# Tuning a minibinder against a DUF6630 protein

The target is a DUF6630 domain-containing protein from Lachnospiraceae.

Target sequence: MGFFKSRQEKEVPDTHEEPHYHHPLLEIVRIVCSNNPEILDSARKCIKNTEKYYQSHLEDYEARGMSLKNPPASLQWMGCIDLLIHHQFACECDWCEELSGFLSAVSDLKTVKRHSLEIEESWFQQQDSIPQWCEILDKKWEKSGYVLAAFDIDSDSYVMFLCQKNFLKKLKALAESLGFRIDLSMNM

Starting binder: GLSPRLRARIRALELDFRRRRKAARREIMADPGLTPAEKRRRGREVKEELSRQLRRRIRRAIAAAR

The two are predicted to dock like this:
């Protein structure tokens, strides 16, 4: 094989950068919503003009106990997460939620439906914790290449989303760079 | 509708409700004598109790504002 060396002909990368490619939060939203353009447009507005976005989403922020007194980064984080929940790319379960409510919330995720991920109530025990139910899903879905991840939002709830397993390390790093946390739902 | 002052008072009651829920969750989750299912059941009971209290406090605030 190859008794001569050839130079690799490589395309020179485009050196023009667009400002929006550099924001870690926008990349998180892009991954979680499967590049949905409507959601990305709304996330850009939240990041670019946070005060205007806040004023147009007052009920959401008030439900979170937030106001313009909060740091802009926190308003951006929560606003984008609420955007994902509204479009069913993330779901929120109260910490005291029962199994049927947990399964309903997860099964309603657009990504779970799109990839036809199976959920059988017989896999679970009512006595177990929500993290244990999340671990069961990760095991049952192991061959699918998907895992159930979560946004850590200092709240009394689990905010969960489906992601490809190979994106989890990147999502964790992006969240960390913003001062926030993404992890497997079972680790919340 | 509601006056700005009454809206602010109701908002304060809602924030207190959230604070009380968070404190109750910490206490329940820290109890080694409870199974996960028992923790959730106790959490729901406390949530219902605090919700009833919140509704009563909001009703009183509205009545007091006339």
């Amino acid at each position: 094989m190859g008794f001569f060396k050839s130079r690799q002909e490589k395309e020179v990368p485009d050196t023009h950068e667009e400002p929006h490619y550099h924001h870690p939060l926008l990349e998180i939203v892009r991954i979680v919503c499967s590049n949905n353009p409507e959601i990305l447009d709304s996330a850009r507005k939240c990041i670019k003009n946070t005060e205007k976005y806040y004023q147009s989403h007052l009920e959401d922020y008030e439900a979170r106990g937030m106001s313009l007194k909060n740091p802009p980064a926190s308003l951006q984080w929560m606003g984008c997460i609420d955007l994902l929940i509204h479009h069913q790319f993330a779901c929120e379960c109260d910490w005291c939620e029962e199994l049927s409510g947990f399964l309903s919330a997860v099964s309603d995720l657009k990504t779970v439906k799109r990839h036809s991920l199976e959920i059988e109530e017989s896999w679970f025990q009512q006595q177990d914790s929500i993290p244990q139910w999340c671990e069961i899903l990760d095991k049952k879905w192991e061959k699918s290449g998907y895992v159930l991840a979560a946004f850590d939002i200092d709240s009394d709830s689990y905010v969960m989303f489906l992601c490809q397993k190979n994106f989890l390390k990147k999502l964790k790093a992006l969240a960390e760079s913003l001062g926030f946390r993404i992890d497997l739902s079972m680790n919340m | 509708g509601l006056s700005p002052r009454l809206r602010a008072r109701i908002r304060a009651l809602e924030l207190d409700f959230r604070r009380r829920r968070k404190a109750a969750r910490r206490e329940i989750m820290a109890d080694p004598g409870l199974t996960p299912a028992e923790k959730r059941r106790r959490g729901r009971e406390v949530k219902e109790e605090l919700s009833r209290q919140l509704r009563r406090r909001i009703r009183r605030a509205i009545a007091a504002a006339r």

All structures are predicted, and the binding changes come from a computational model's assessment of them, not from measurement.

## R21H + R40E

Problem: Binder Arg21, in helix 1, forms a salt bridge with target Asp94. Binder Arg40, in helix 2, pairs with target Glu98, lies against Cys96 and Trp133, and hydrogen-bonds to loop backbone. What happens with histidine and glutamate?

Solution: Predicted affinity falls sharply, and the starting design remains the baseline. The variant cannot be placed reliably, so its contacts are unknown. Removing positive charges and adding a negative one probably suits this acidic surface poorly.

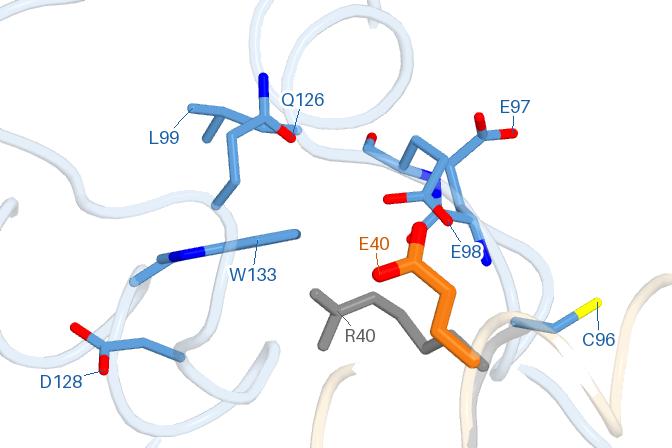
R40E overlaid on the earlier pose near target Glu98 and Trp133, with the old side chain gray, the new one orange and target residues blue. Each close-up shows one of several predicted models, with close polar atoms joined by dashes; the text counts only contacts that most of the models share.

## E14Y

Problem: Binder Glu14, in helix 1, has no lasting contact with the target. What does tyrosine do here?

Solution: Predicted affinity rises, and E14Y joins the baseline. Tyr14 rests on Glu62 and Ala63 in a target helix. Binder Arg7 now packs against target Leu58 and Glu62, and binder Arg11 against target Gly65. The ring likely adds packing surface while removing repulsion from Glu62.

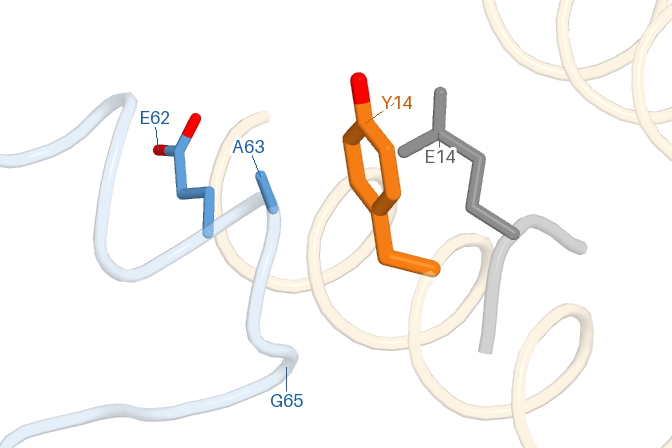
E14Y beside target Glu62, Ala63 and Gly65.

## R18Q + R44K

Problem: Binder Arg18, in helix 1, sits near the like charge of target Arg64. Binder Arg44, in helix 2, pairs with target Glu98 and hydrogen-bonds to the Cys96 backbone. How do glutamine and lysine compare?

Solution: Predicted affinity is about the same, so the baseline stays. Gln18 hydrogen-bonds to the backbone of target Ala63 and Arg64, while Lys44 keeps the salt bridge but loses the backbone bond. The effects may be small or may cancel.

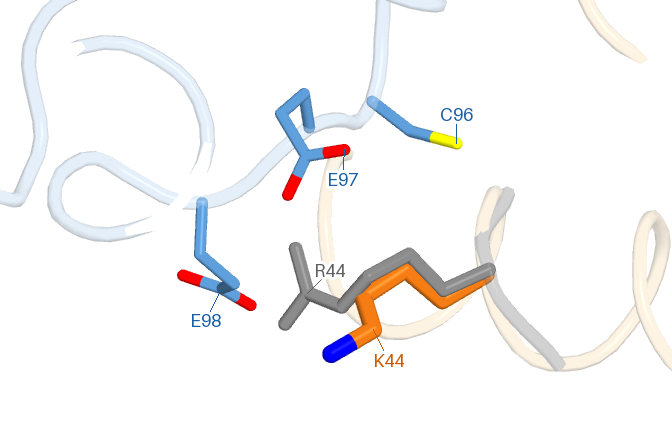
R44K beside target Cys96, Glu97 and Glu98.

## R7Q + R25H

Problem: In binder helix 1, Arg7 touches target Leu58 and pairs with Glu62, while Arg25 touches target Trp95 and pairs with Asp156. What follows from glutamine and histidine?

Solution: Predicted affinity falls, and neither mutation is kept. Gln7 only grazes its former partners, and His25 retains the packing without the salt bridge. Weaker charge pairing is a plausible cause, though neither mutation is isolated.

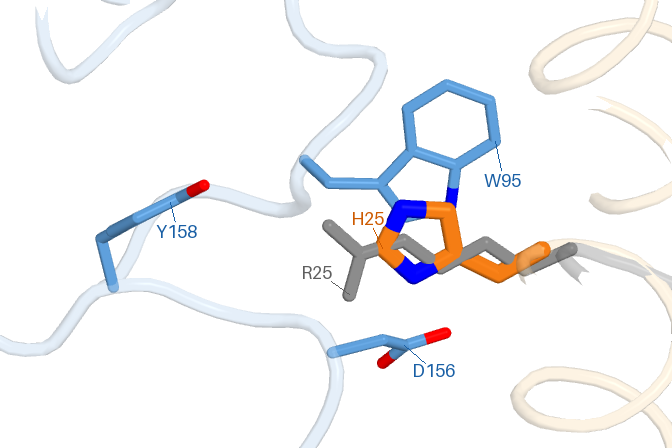
R25H beside target Trp95, Asp156 and Tyr158.

## Y14D + A37V

Problem: Binder Tyr14 covers target Glu62 and Ala63, and Ala37 in binder helix 2 meets target Gln127. How do aspartate and valine fare?

Solution: A large fall in predicted affinity leaves the baseline in place. Val37 still meets Gln127, but Asp14 hardly reaches Glu62, and binder Arg7 loses its hold on target Leu58 and Glu62. Aspartate is the likelier cause, since it replaces a ring with negative charge beside an acidic residue.

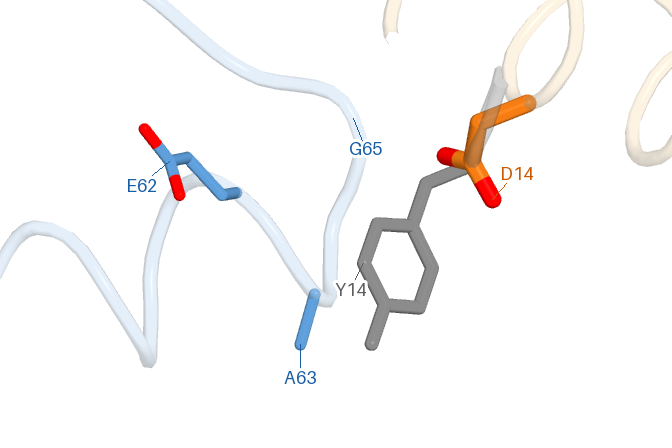
Y14D beside target Glu62, Ala63 and Gly65.

## R5E

Problem: Binder Arg5, early in helix 1, has no stable partner on the target. Does reversing its charge matter?

Solution: Predicted affinity holds roughly level, and the mutation is not adopted. Glu5 also lacks a partner, which probably explains the tolerance. Binder Lys22 loses its salt bridge to target Asp154 and its backbone bond to Asp156, without evident cost.

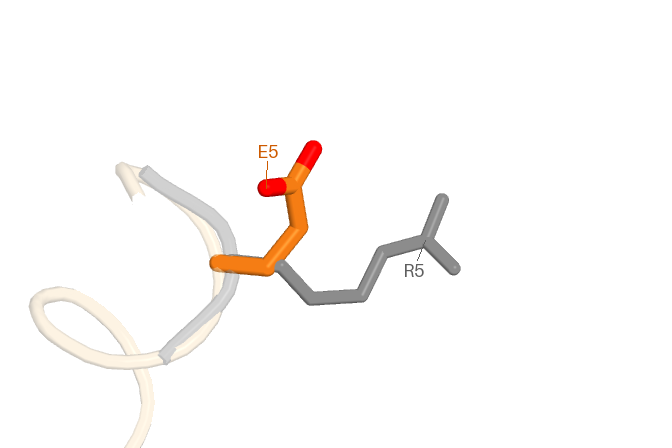
R5E, with no target residue close enough to draw.

## R11Q + R21L

Problem: Arg11, in binder helix 1, lies along the target loop of Gly65, Met66 and Ser67. Binder Arg21 pairs with target Asp94. What do glutamine and leucine change?

Solution: Predicted affinity falls steeply, and the variant is set aside. Gln11 merely brushes target Glu62, as Leu21 does target Asp156. Leucine cannot form the Asp94 salt bridge, which may explain much of the fall, although the loop packing disappears too.

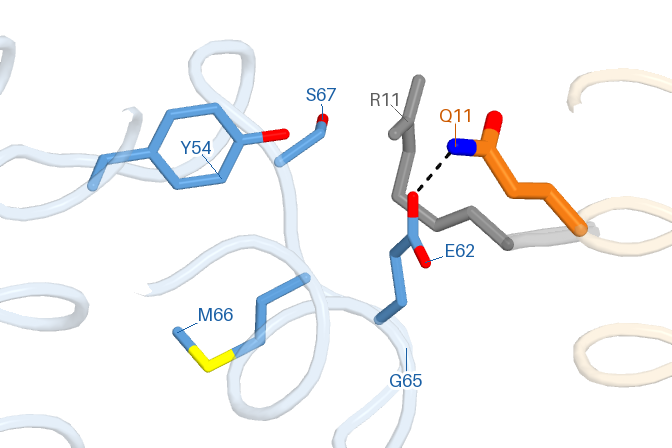
R11Q near target Glu62, Gly65, Met66 and Ser67.

## R11N + R21H

Problem: The same binder arginines, on the target's Gly65 loop and Asp94, become asparagine and histidine. What is the effect?

Solution: Again predicted affinity falls far below the baseline, which stays. Asn11 touches target Gly65 and hydrogen-bonds to the Met66 backbone, while His21 hydrogen-bonds to target Trp95. These bonds apparently cannot replace what is lost. The recurring falls when Arg21 changes suggest its charge matters, though it never changes alone.

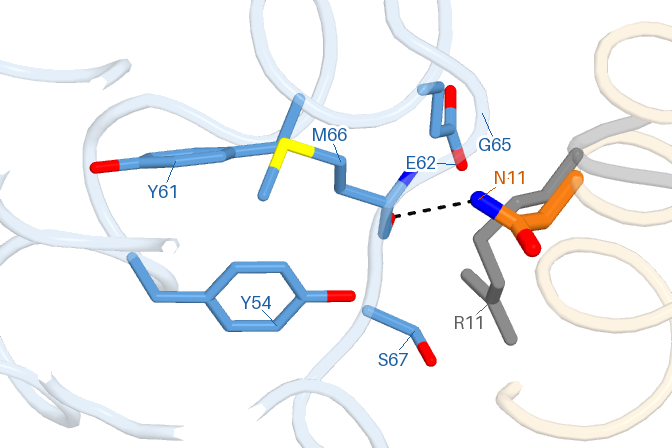
R11N near target Gly65, Met66 and Ser67.

## Y14K

Problem: Binder Tyr14 rests on target Glu62 and Ala63. How does a positively charged lysine compare?

Solution: Predicted affinity falls, so tyrosine stays. Lys14 makes only glancing contact with those residues, and binder Arg11 loses its packing against target Gly65 and Met66. The site seems to reward a broad ring more than a charge opposite to that of Glu62.

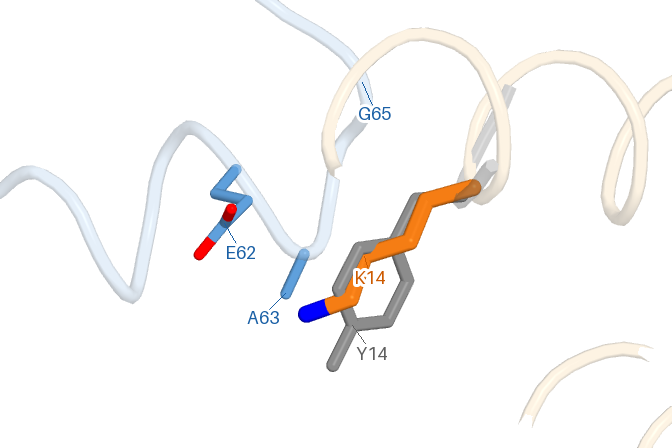
Y14K beside target Glu62, Ala63 and Gly65.

## R40K + R44K

Problem: In the baseline, binder Arg40 contacts target Trp95 and Cys96 and hydrogen-bonds to the backbone from Gln126 to Asp128. Binder Arg44 engages target Cys96 and Glu98. What if both become lysine?

Solution: There is little change in predicted affinity, and the baseline stands. Lys40 bonds to the backbone of target Glu97 and Asp128 and touches Trp133, while Lys44 retains the Glu98 salt bridge. Lysine's positive charge and hydrogen-bond donors appear sufficient here.

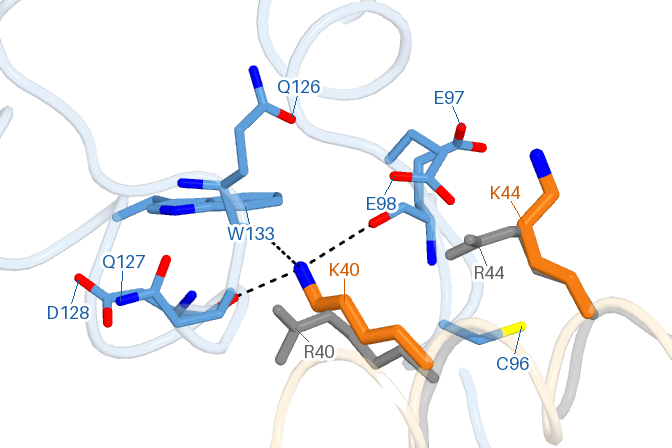
R40K + R44K among target Cys96, Glu97, Glu98, Asp128 and Trp133.

## R25K + R40K

Problem: Binder Arg25 lies against target Trp95 and pairs with Asp156, while binder Arg40 bonds to the target's Gln126 to Asp128 backbone. How does this pair of lysines fare?

Solution: Predicted affinity rises, and both mutations join E14Y in the baseline. Lys25 keeps its packing without the salt bridge, and binder Arg21 now pairs with target Asp156 as well as Asp94. Lys40 bonds to the backbone of target Glu97, Gln126 and Asp128, linking two loops. The smaller Lys25 may give Arg21 room, but neither mutation can take sole credit.

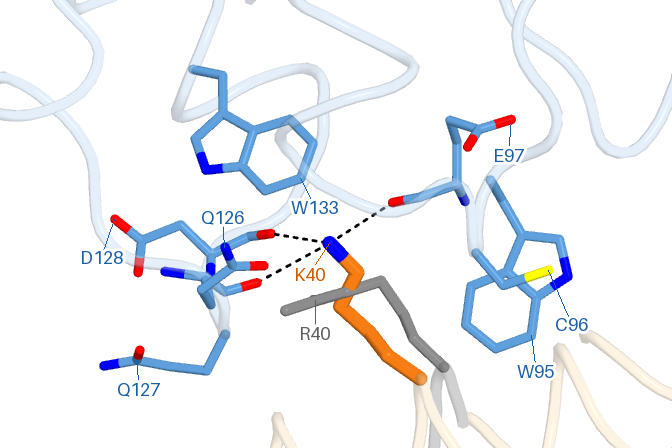
R40K among target Cys96, Glu97, Gln126, Gln127 and Asp128.

## R11Y

Problem: Binder Arg11 now contacts target Glu62 along with Gly65, Met66 and Ser67. What does tyrosine do in its place?

Solution: Predicted affinity falls, and arginine is retained. Tyr11 keeps the loop packing and hydrogen-bonds to the Gly65 backbone, but no longer lies against Glu62. Binder Arg18 also loses its bond to target Ala63. A rigid ring may fit less well than a flexible chain, though the contacts give no clear answer.

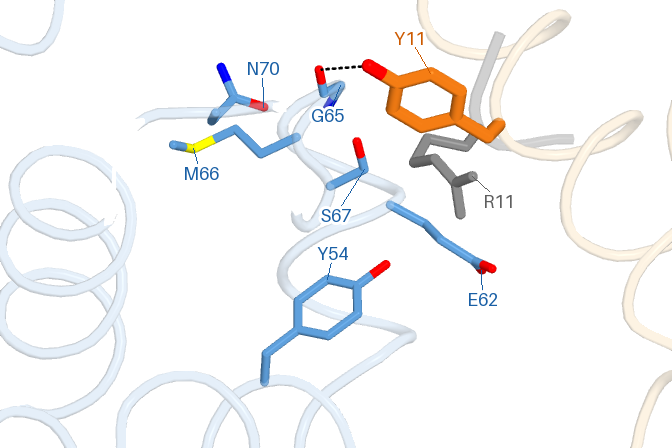
R11Y near target Glu62, Gly65, Met66 and Ser67.

## K22Y + M29R

Problem: In binder helix 1, Lys22 holds target Asp154 through a salt bridge and a backbone hydrogen bond, and Met29 rests on target Trp95. What happens with tyrosine and arginine?

Solution: The fall in predicted affinity is large, and the baseline is unchanged. No dependable bound arrangement emerges. Losing the charge beside Asp154, or replacing nonpolar methionine with a charged side chain, could be responsible.

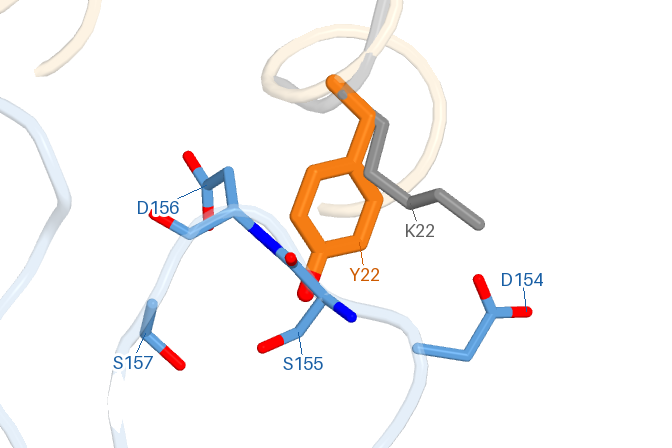
K22Y overlaid on the earlier pose near target Asp154, Ser155 and Asp156.

## R18Y

Problem: Binder Arg18 hydrogen-bonds to the backbone of target Ala63 and lies against positively charged Arg64. Does tyrosine make a difference?

Solution: Predicted affinity scarcely moves, so Arg18 stays. Tyr18 preserves both contacts without the charge, suggesting that repulsion from Arg64 costs little.

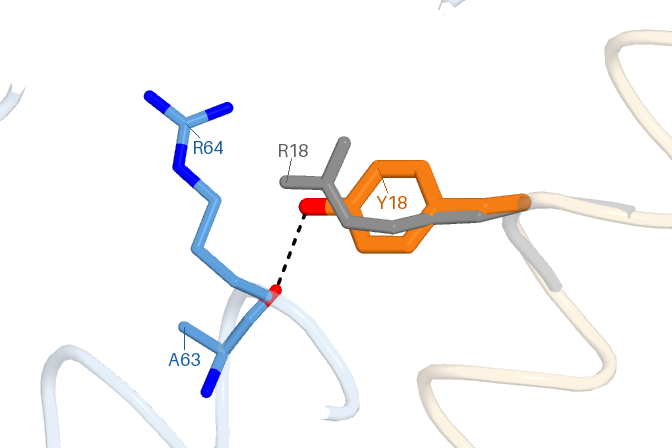
R18Y beside target Ala63 and Arg64.

## I10F + K39R

Problem: Ile10, in binder helix 1, sits against target Glu62, while Lys39, in binder helix 2, only skims target Trp95. How do the larger phenylalanine and arginine fare?

Solution: Predicted affinity falls, and both mutations are dropped. Phe10 still meets Glu62, and Arg39 remains at the edge of Trp95. The contacts do not explain this result.

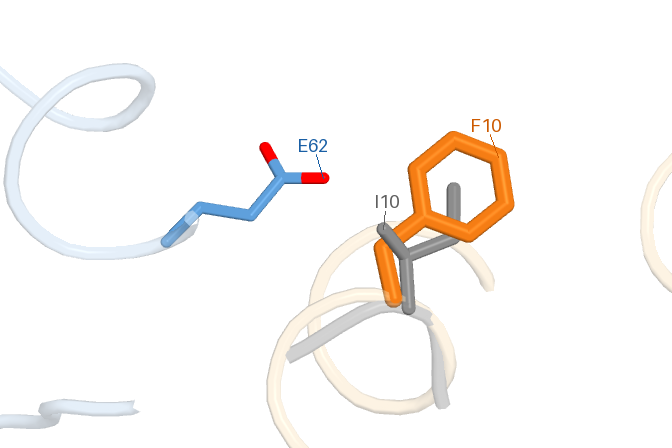
I10F beside target Glu62.

## R11Q + P36F

Problem: Binder Arg11 spans target Glu62 and the Gly65 loop, and Pro36, in binder helix 2, touches target Gln127. What do glutamine and phenylalanine bring?

Solution: Predicted affinity stays close to the baseline, which is kept. Gln11 contacts target Gly65 and Met66, bonding to the Gly65 backbone, and Phe36 lies on target Asp128 and Ser129. Unless Phe36 masks a cost, Gln11 is tolerable, which points toward R21L in the earlier R11Q + R21L variant.

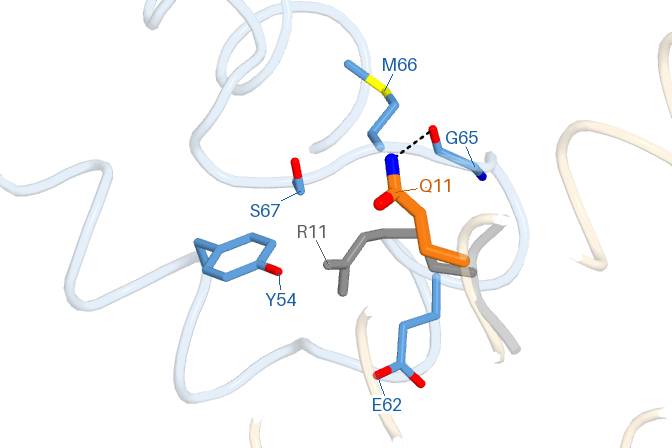
R11Q near target Glu62, Gly65 and Met66.

## R18H

Problem: Binder Arg18 contacts target Arg64 and the Ala63 backbone. What does histidine change?

Solution: Predicted affinity is essentially unchanged, and the baseline remains. His18 reproduces the packing and hydrogen bond, as tyrosine does, so this position apparently has no particular need for arginine.

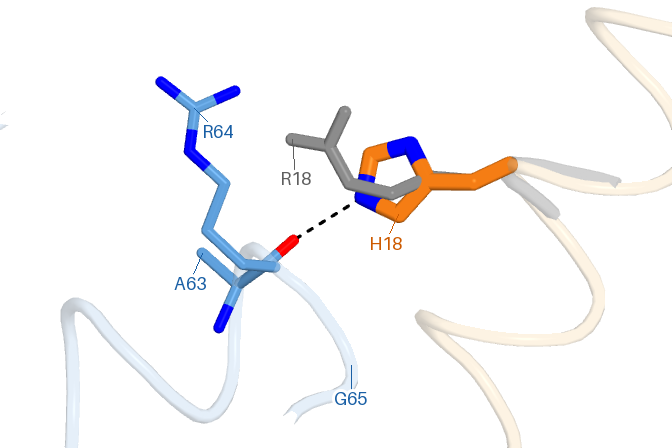
R18H beside target Ala63, Arg64 and Gly65.

## L15Y

Problem: Leu15, in binder helix 1, just reaches target Gly65. What follows from tyrosine?

Solution: No appreciable shift in predicted affinity results, and leucine stays. Tyr15 packs against Gly65, but glycine may offer too little surface for this to matter.

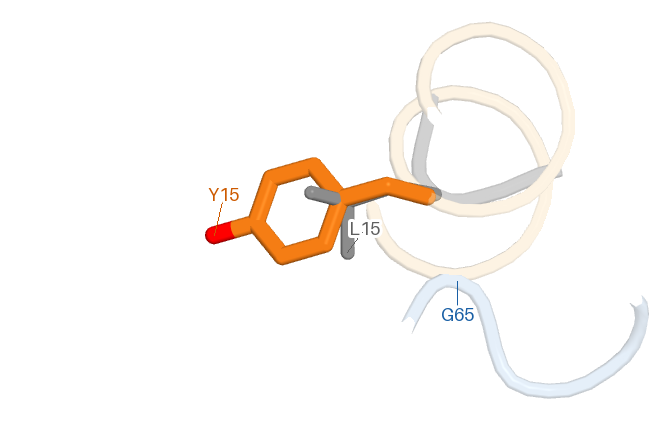
L15Y beside target Gly65.

## E14Y + R25K + R40K

The best design carries these three mutations. Its predicted affinity is far above that of the starting binder, and its interface is modelled with confidence.

Final binder: GLSPRLRARIRALYLDFRRRRKAAKREIMADPGLTPAEKKRRGREVKEELSRQLRRRIRRAIAAAR

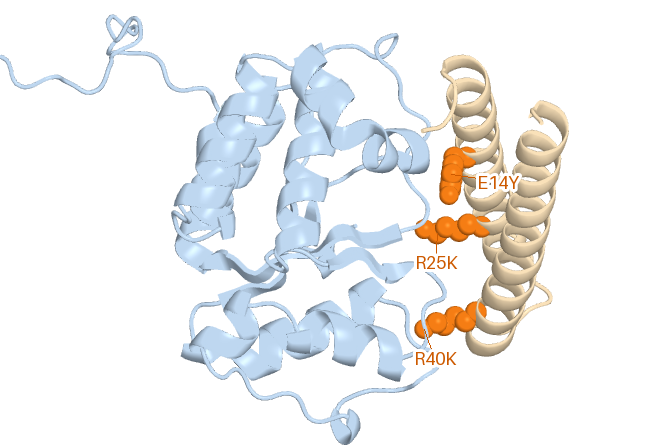
The final complex, with the target pale blue, the binder pale orange and the side chains of E14Y + R25K + R40K as orange spheres.

## What this target wants from a binder

The predictions favor positive side chains facing the target's acidic residues: binder Arg7 at target Glu62, binder Arg21 at target Asp94 and Asp156, binder Lys22 at target Asp154, and binder Lys47 at target Asp94. Lysines at binder positions 25 and 40 are favored as a pair, with Lys40 donating hydrogen bonds to loop backbone. Position 44 appears to accept arginine or lysine.

For packing, the predictions favor tyrosine at binder position 14, against target Glu62 and Ala63, the only gain traced to a single mutation. Binder Lys25, Ile28 and Met29 cover target Trp95, and a flexible polar side chain at binder position 11 suits the target's Gly65 loop. Binder positions 5, 15 and 18 tolerate the replacements tried.

The clearest choices to avoid are a charged residue at binder position 14 and tyrosine at 11. Paired mutations also argue, less directly, against negative charge at 40, against removing positive charge at 7, 21 or 22, and against I10F + K39R.